# An antibody Fv against an anti-sigma factor antagonist

The target, an anti-sigma factor antagonist from Acidimicrobiia: MTQPEDLLTIETSDHGLRAVGEIDAHTAPTLAAAIDAAAPTVRLDLSGVEFVDSSGLRVLIDAHQRLQEAGGSLTLATPSAAVRRLLEISGVDDYLVVEA

The starting Fv: VH: DVQLQESGPSLVKPSQTLSLTCSVTGDSKSSRVLSWIRKFPGNRLEYMGYVYNGEITYYNPSLKSRISITRDTSKNQYYLDLNSVTTEDTATYYCANRAPKYWGQGTLVTVSA VL: DIVLTQSPATLSVTPGNSVSLSCRASQSAFPLLHWYQQKSHESPRLLIKYVSKRASGIPSRFRGRGRGTRFRLSINSVETEDFGMYFCQQFGIDLYTFGGGTKLEIK

A model of the two together, with the target as the first chain:
Amino acid sequence: MTQPEDLLTIETSDHGLRAVGEIDAHTAPTLAAAIDAAAPTVRLDLSGVEFVDSSGLRVLIDAHQRLQEAGGSLTLATPSAAVRRLLEISGVDDYLVVEA
Amino acid sequence: DVQLQESGPSLVKPSQTLSLTCSVTGDSKSSRVLSWIRKFPGNRLEYMGYVYNGEITYYNPSLKSRISITRDTSKNQYYLDLNSVTTEDTATYYCANRAPKYWGQGTLVTVSA
Amino acid sequence: DIVLTQSPATLSVTPGNSVSLSCRASQSAFPLLHWYQQKSHESPRLLIKYVSKRASGIPSRFRGRGRGTRFRLSINSVETEDFGMYFCQQFGIDLYTFGGGTKLEIK
């Protein structure tokens, strides 16, 4: 599906998915779809995320729960400063799985 | 485990600044985000704001010109200052961490002439 | 601005009966909504997180559900220890709000 504006790019590699750009209400559906397509065990590199808001938080929480229910997992890798702030301020850093 | 305790005056006169301290003991990770919440006599809760790492703050728009939340990392203490108080600021004040999971016991502050 | 409207403001119930408390959001809040219980002279206690997940130590008679803008907390077979205030709370990075609360009291 072609996006009208590519403020968020999802890269696929042998190591999983990598999100690059901005995660907001406009781009969050793209992230959600990419996670679902890579289910049930997903590693998501967030080092390229420059901006993220509550829409991104909703996607991450919803995906975490859905993947767990399916017997898989969502693992967040290398969160950017923006993502780290989001997780810490919202208090979900001990709920979501973040690798070292 | 994280423990939070509020301290400060229980009585403040109108037009003065209400100043409270939150002392945090336990896991240093939990001291990164500290929130202030208050409960009015009618049992309504109001989220007042937070400070993240002593730098990034968010304040409830209803309080934005009157509130300051700051941190002293050397003492692991956080401060609430609320300027120009009125009797409508009478409430029980809580500090809490995260969104929020750990709460202090609360301290009642009465604003009265 | 997300406004949370809780209803009813007061709910009187005889122990053993079941109740359902409502929380309506002015905008979609799913799944970033928690429920808190506050008994007299105590700090608020996290009850249900992320709409439907019970917090540690919370009895199974407490159940949360909802999607979009409409959320409910159910208490099956209310016990005397359950009386007190119940608040919904939405959260995110910038705007955290509580509902106005529902007081659960003995009939």

The site spans target helices carrying I61, R85, E88 and I89, and a loop from G91 to Y95. Numbering is sequential along each chain, with no antibody scheme. Nothing here is measured: the structures are predicted, and each mutation's effect is judged by computation. Every mutant is compared with the template, the best design so far.

## CDR-L2 and CDR-H2

What do light-chain K53->R and A55->E do together? The mutant ranks better and becomes the template. In CDR-L2, the lysine only grazes target Y95, while the longer arginine also brushes Q65 and Q68. Position 55 has no steady contact either way. Extra reach may help, but the two effects cannot be separated.

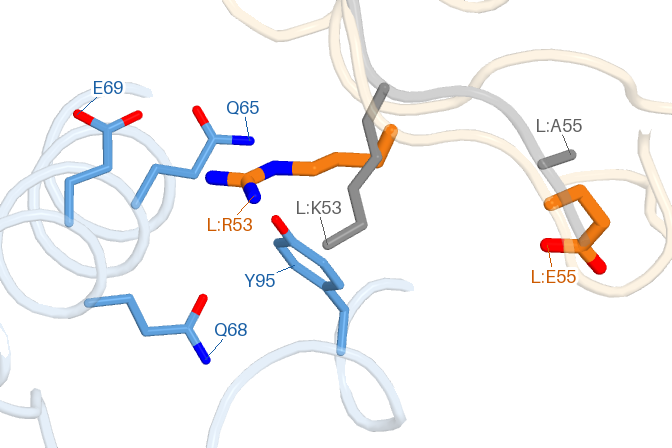
Light-chain K53->R and A55->E near target Q65, Q68, E69 and Y95, with old side chains gray, new ones orange and target residues blue. These views use one predicted model apiece and draw its polar contacts as dashes; the text follows the consensus of the predictions, so the two can differ.

How do heavy-chain Y52->E and light-chain Y50->D fare? They rank far worse. Heavy-chain Y52, in CDR-H2, lies against target R85, E88 and I89 and hydrogen-bonds to E88; light-chain Y50, in CDR-L2, covers target I61, V92 and Y95. The mutant cannot be placed reliably, plausibly because small acids are poor substitutes for rings on these largely nonpolar surfaces.

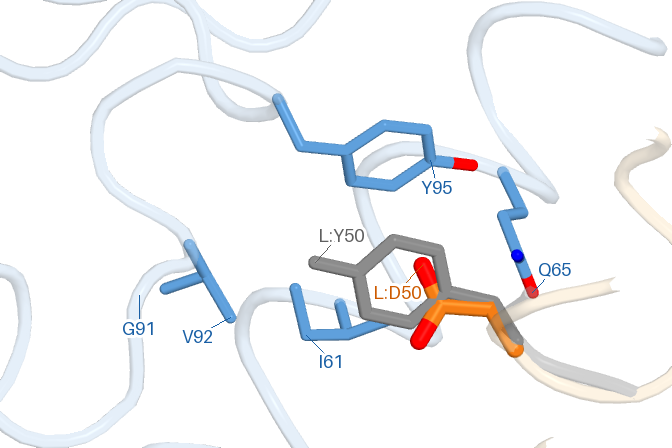
Light-chain Y50->D, overlaid on the template's pose, near target I61, V92 and Y95.

What about heavy-chain Y50->R, in CDR-H2? It ranks better and is carried forward. The tyrosine packs on target I89, which the arginine hardly touches, and the pose shifts. Heavy-chain V33 gains target E88 and light-chain F30 gains target Q65, while heavy-chain Y52 loses its hydrogen bond. The benefit may come from this reseating.

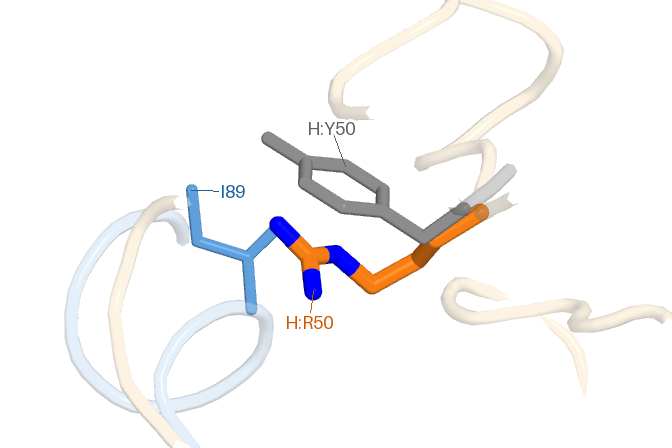
Heavy-chain Y50->R beside target I89.

## CDR-L3 and the flanking tyrosines

What follows from light-chain G92->E, in CDR-L3? The design ranks worse. Glycine just brushes target I89 and S90, whereas glutamate packs on S54 and forms a salt bridge with R58. The pose moves, however, and light-chain F30 and P31 lose target Q65 and Y95, respectively. The new charge pair apparently does not repay the displacement.

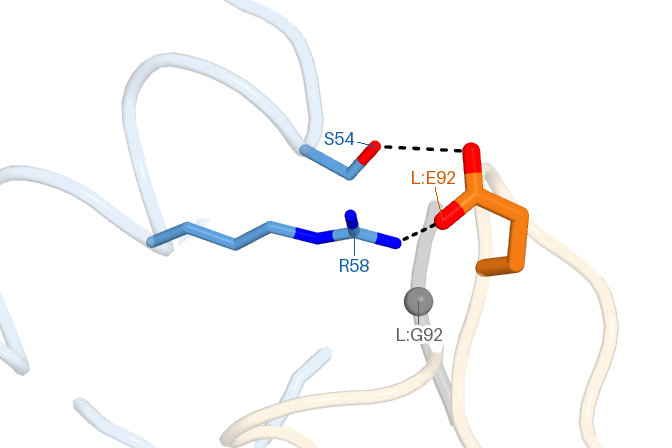
Light-chain G92->E near target S54 and R58, with the template overlaid on the mutant's pose.

How does heavy-chain Y52->A with light-chain Y50->V compare? This pair ranks far worse. Of the three target residues under heavy-chain Y52, alanine keeps only R85. Valine retains target V92 and Y95 but gives up D94 and a hydrogen bond to the G91 backbone, and the pose shifts. Both side chains are probably too short, though their shares of the loss are unknown.

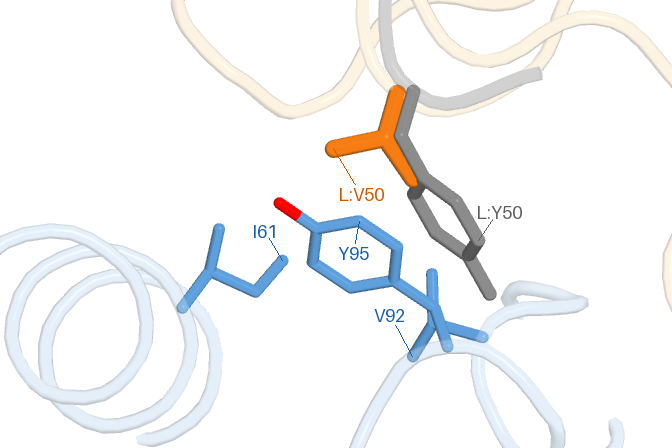
Light-chain Y50->V near target I61, V92 and Y95, with the template overlaid on the mutant's pose.

And light-chain I93->V with Y96->F, both in CDR-L3? The mutant ranks better, so both enter the template. Isoleucine touches target S54, L57 and L86, and valine only S54. Phenylalanine lacks the tyrosine's hydrogen bond to the target I89 backbone and merely skims I89 and S90. These thinner contacts do not explain the gain.

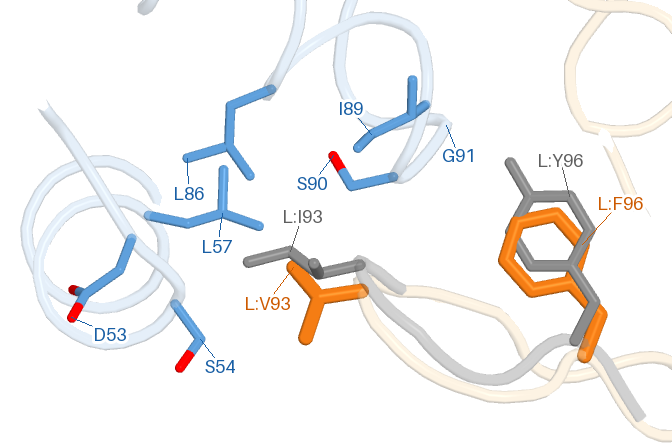
Light-chain I93->V and Y96->F near target S54, L57, L86, I89 and S90.

## Around target R85 to Y95

What happens with heavy-chain Y52->L? It ranks worse. Leucine still packs on target R85 and I89 but misses E88, and heavy-chain V33 slips off I89. A new salt bridge from heavy-chain E55 to target R85 does not compensate. Hydrophobicity alone seems insufficient without the ring's breadth.

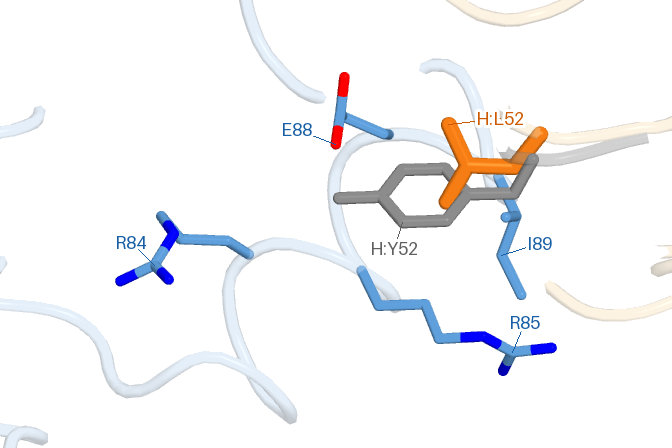
Heavy-chain Y52->L near target R85, E88 and I89.

Does heavy-chain R98->K, in CDR-H3, change anything? It ranks about level, and the template keeps arginine. Arginine forms salt bridges with target D93 and D94, lysine with D93 alone. A positive charge beside these acids may matter more than the second bridge.

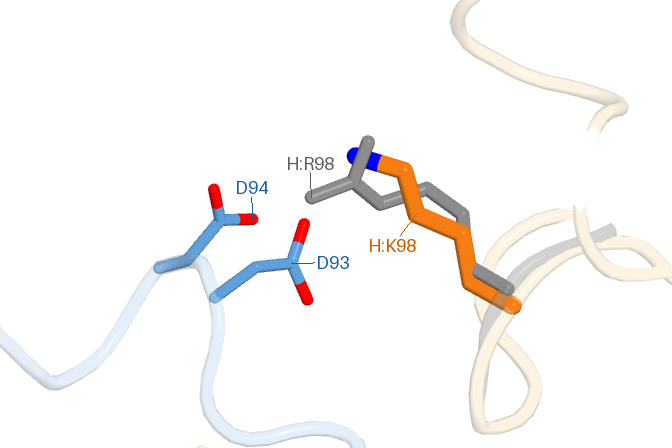
Heavy-chain R98->K beside target D93 and D94.

Where do heavy-chain R50->Y and light-chain P31->I lead? The result ranks far worse. In the current template, heavy-chain R50 hydrogen-bonds to the target I89 backbone; tyrosine replaces that bond with packing. In CDR-L1, isoleucine touches target I61 and Y95 just as proline does. The pose shifts, pulling heavy-chain Y52 and T57 off target I89 and heavy-chain R98 off D93. This fits the earlier preference for arginine, but either mutation could contribute.

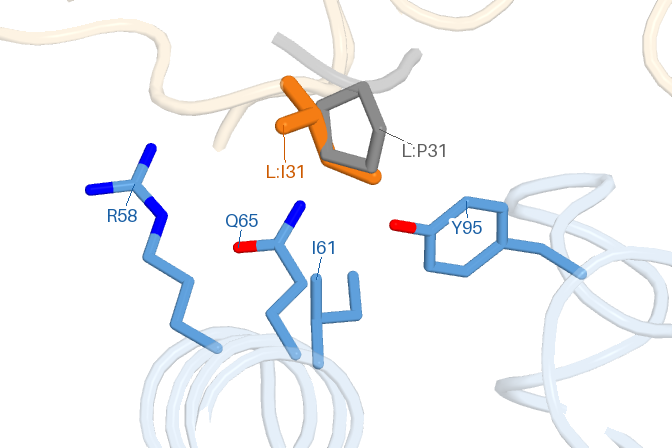
Light-chain P31->I near target R58, I61, Q65 and Y95.

What comes of light-chain R53->G and V93->S? Together they rank worse. The arginine, now hydrogen-bonded to the target D94 backbone, gives way to a glycine with no stable contact. Serine only grazes target S54, where valine packs. The pose shifts, perhaps because two supports shrink at once.

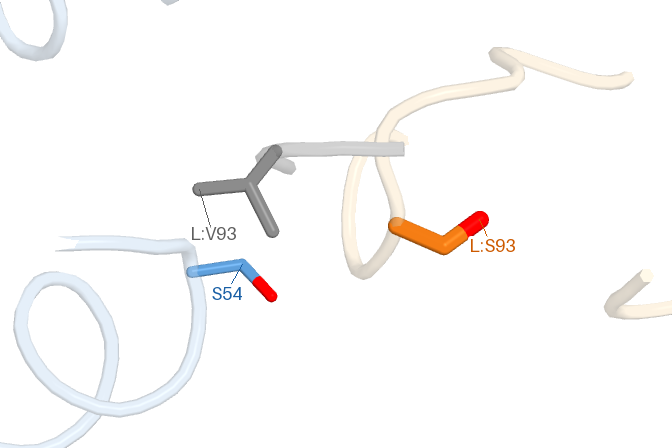
Light-chain V93->S beside target S54, with the template overlaid on the mutant's pose.

How does heavy-chain Y52->P fare alongside light-chain R53->K? The mutant ranks far worse. Proline keeps target I89 but loses R85 and E88, and heavy-chain R32 loses its salt bridge to E88. Lysine brushes target Y95 without arginine's bond to the D94 backbone. Proline may also strain CDR-H2, though its effect is not isolated.

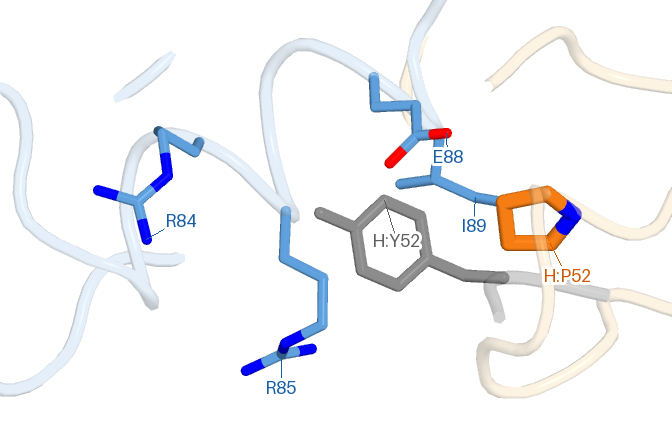
Heavy-chain Y52->P near target R85, E88 and I89.

What is the effect of light-chain F96->L? It ranks far worse. Phenylalanine only skims target I89 and S90, leucine makes no lasting contact, and light-chain V93 comes away from target S54. So large a drop from so little contact suggests that the ring supports the shape of CDR-L3 or the pairing of the chains.

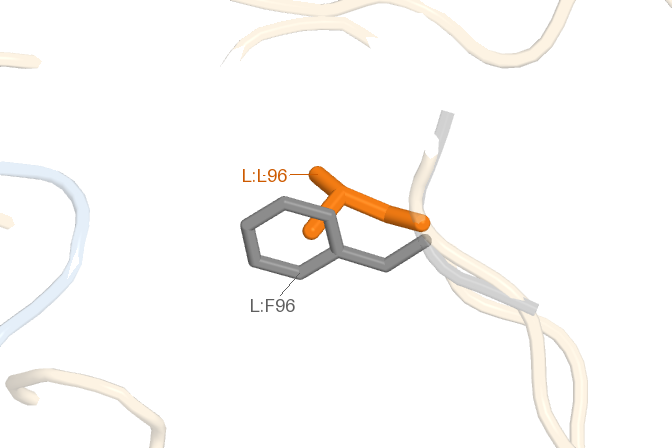
Light-chain F96->L, with the template overlaid on the mutant's pose and no target residue close enough to draw.

What does heavy-chain Y52->G do? This one ranks far worse. Packing across target R85, E88 and I89 dwindles to a faint touch on I89. Heavy-chain T57 also loses I89, and heavy-chain R98 loses target D94. With leucine costing less, the size of the side chain appears to count here.

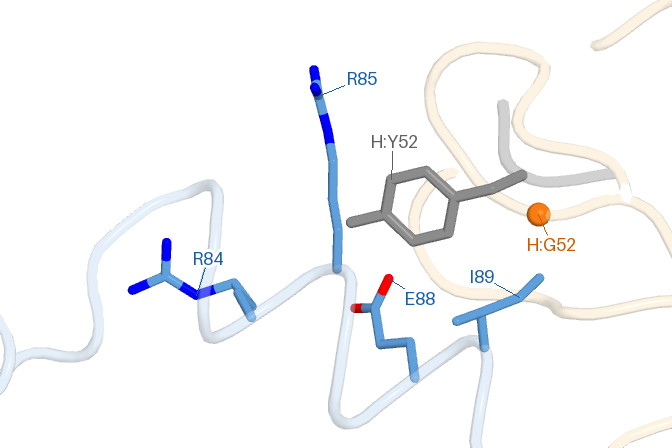
Heavy-chain Y52->G near target R85, E88 and I89.

## CDR-H1, CDR-L1 and their neighbors

How do heavy-chain R32->V and light-chain Y50->S compare with the template? They rank far worse. In CDR-H1, arginine packs on target E88 and pairs with its charge, despite the like-charged R84 nearby; valine holds no contact. Serine keeps target Y95 but forfeits the tyrosine's packing and backbone hydrogen bonds at G91 and D94. Either loss could account for the drop.

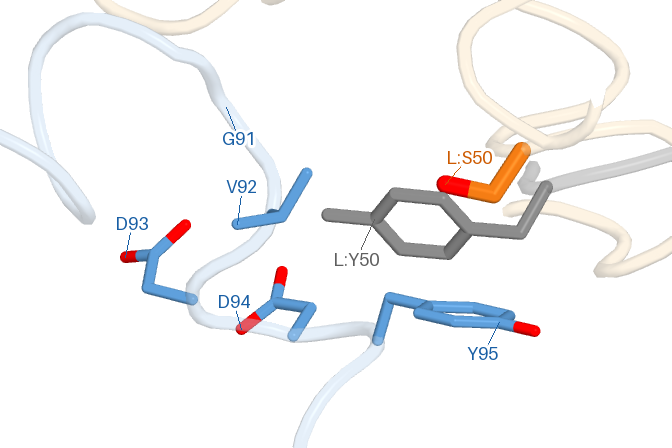
Light-chain Y50->S beside the target loop from G91 to Y95.

What about light-chain F30->S with P31->I, in CDR-L1? The pair ranks worse. Phenylalanine rests on target Q65, while serine barely reaches I61 and Q65. Isoleucine keeps proline's contacts with target I61 and Y95 and adds Q65, but light-chain L32 loses target V92. Losing either the aromatic surface or proline's rigidity may be responsible.

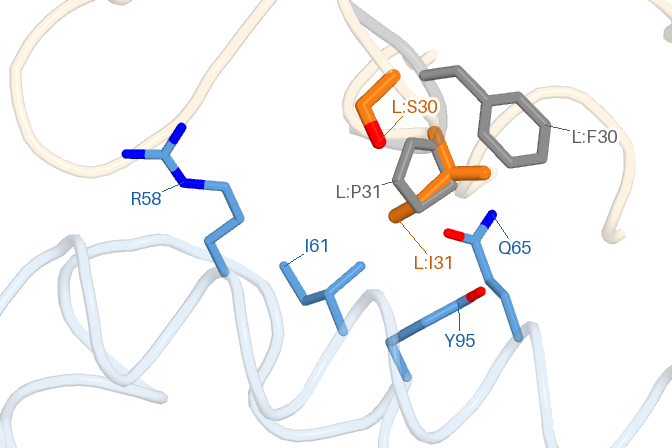
Light-chain F30->S and P31->I near target I61, Q65 and Y95.

What happens when heavy-chain V33->R is made in CDR-H1? The mutant ranks far worse. Valine packs on target E88 and I89; arginine instead hydrogen-bonds to the E88 backbone and forms a salt bridge with D93. Heavy-chain R98 loses both its bridges, to target D93 and D94, so the two arginines probably compete for one acidic patch.

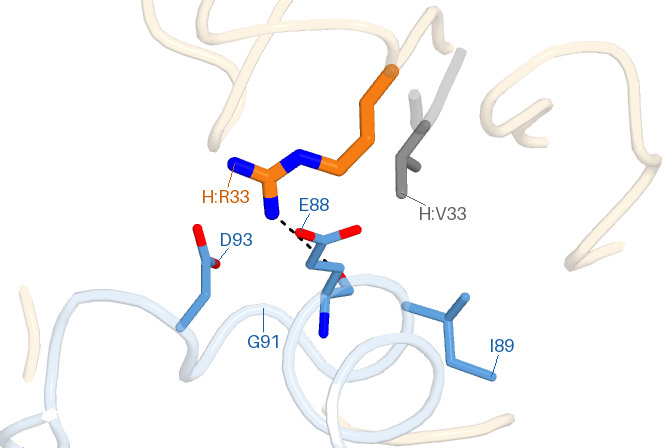
Heavy-chain V33->R near target E88, I89, G91 and D93.

How do heavy-chain R32->K and Y52->G fare together? They rank far worse. Lysine keeps the charge but only grazes target E88, without arginine's salt bridge. Glycine again uncovers target R85 and E88 and scarcely meets I89. Since Y52->G alone already ranks far worse, this says little about the lysine.

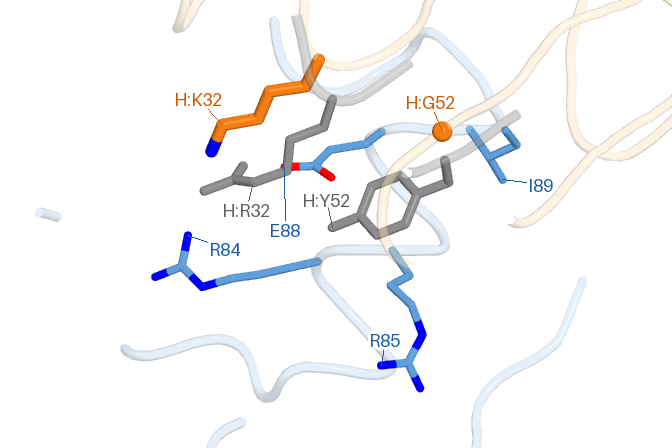
Heavy-chain R32->K and Y52->G near target R84, R85, E88 and I89.

What does light-chain L32->Y bring to CDR-L1? It ranks worse. Both residues pack on target I61 and V92, so the contacts offer no clear explanation. The larger, more polar tyrosine may fit this nonpolar spot less well.

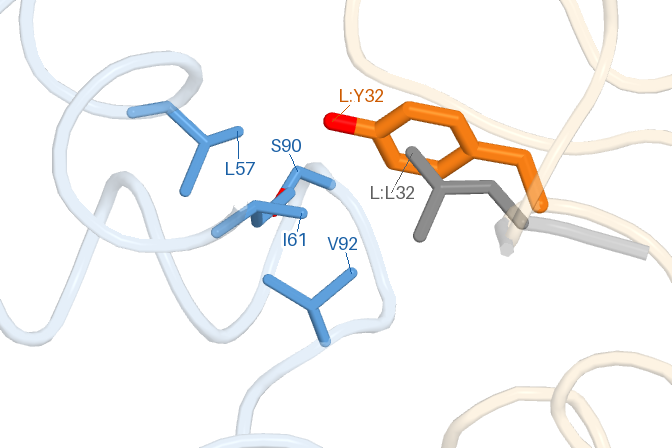
Light-chain L32->Y near target L57, I61, S90 and V92.

## The whole interface

The best design carries heavy-chain Y50->R and light-chain K53->R, A55->E, I93->V and Y96->F. It ranks far better than the starting Fv, with a confidently predicted interface.

Its sequence: VH: DVQLQESGPSLVKPSQTLSLTCSVTGDSKSSRVLSWIRKFPGNRLEYMGRVYNGEITYYNPSLKSRISITRDTSKNQYYLDLNSVTTEDTATYYCANRAPKYWGQGTLVTVSA VL: DIVLTQSPATLSVTPGNSVSLSCRASQSAFPLLHWYQQKSHESPRLLIKYVSRRESGIPSRFRGRGRGTRFRLSINSVETEDFGMYFCQQFGVDLFTFGGGTKLEIK

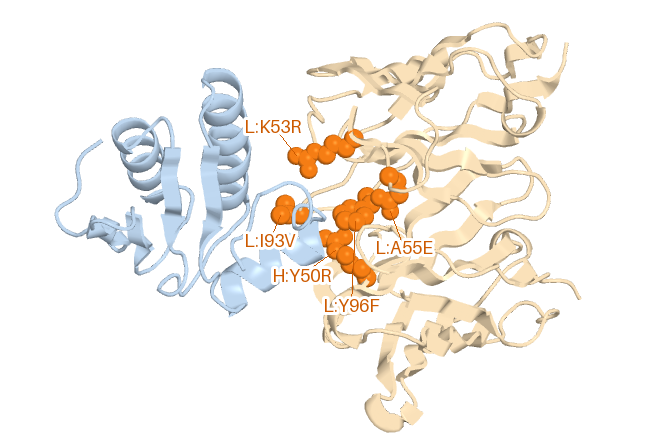
The final complex, with the target pale blue, the Fv pale orange and side chains that differ from the start as orange spheres.

Over target R85, E88 and I89, the predictions favor a broad ring at heavy-chain 52, compact valine at heavy-chain 33 and an arginine at heavy-chain 50 that reaches the I89 backbone. Heavy-chain R32 pairs with target E88, though it is never tested alone. At target D93 and D94, either arginine or lysine serves at heavy-chain 98.

On the light-chain side, the predictions favor leucine at 32 against target I61 and V92, glycine at 92, whose backbone bonds to that of target S90, and an aromatic at 96. Light-chain Y50 and R53 along the target loop, F30 and P31 over target Q65 and I61, and V93 at target S54 also look useful, on evidence from paired mutations only.

The predictions argue against shrinking the interface rings, enlarging light-chain 32, and adding charges at heavy-chain 33 or light-chain 92, where a new salt bridge comes at the expense of existing contacts.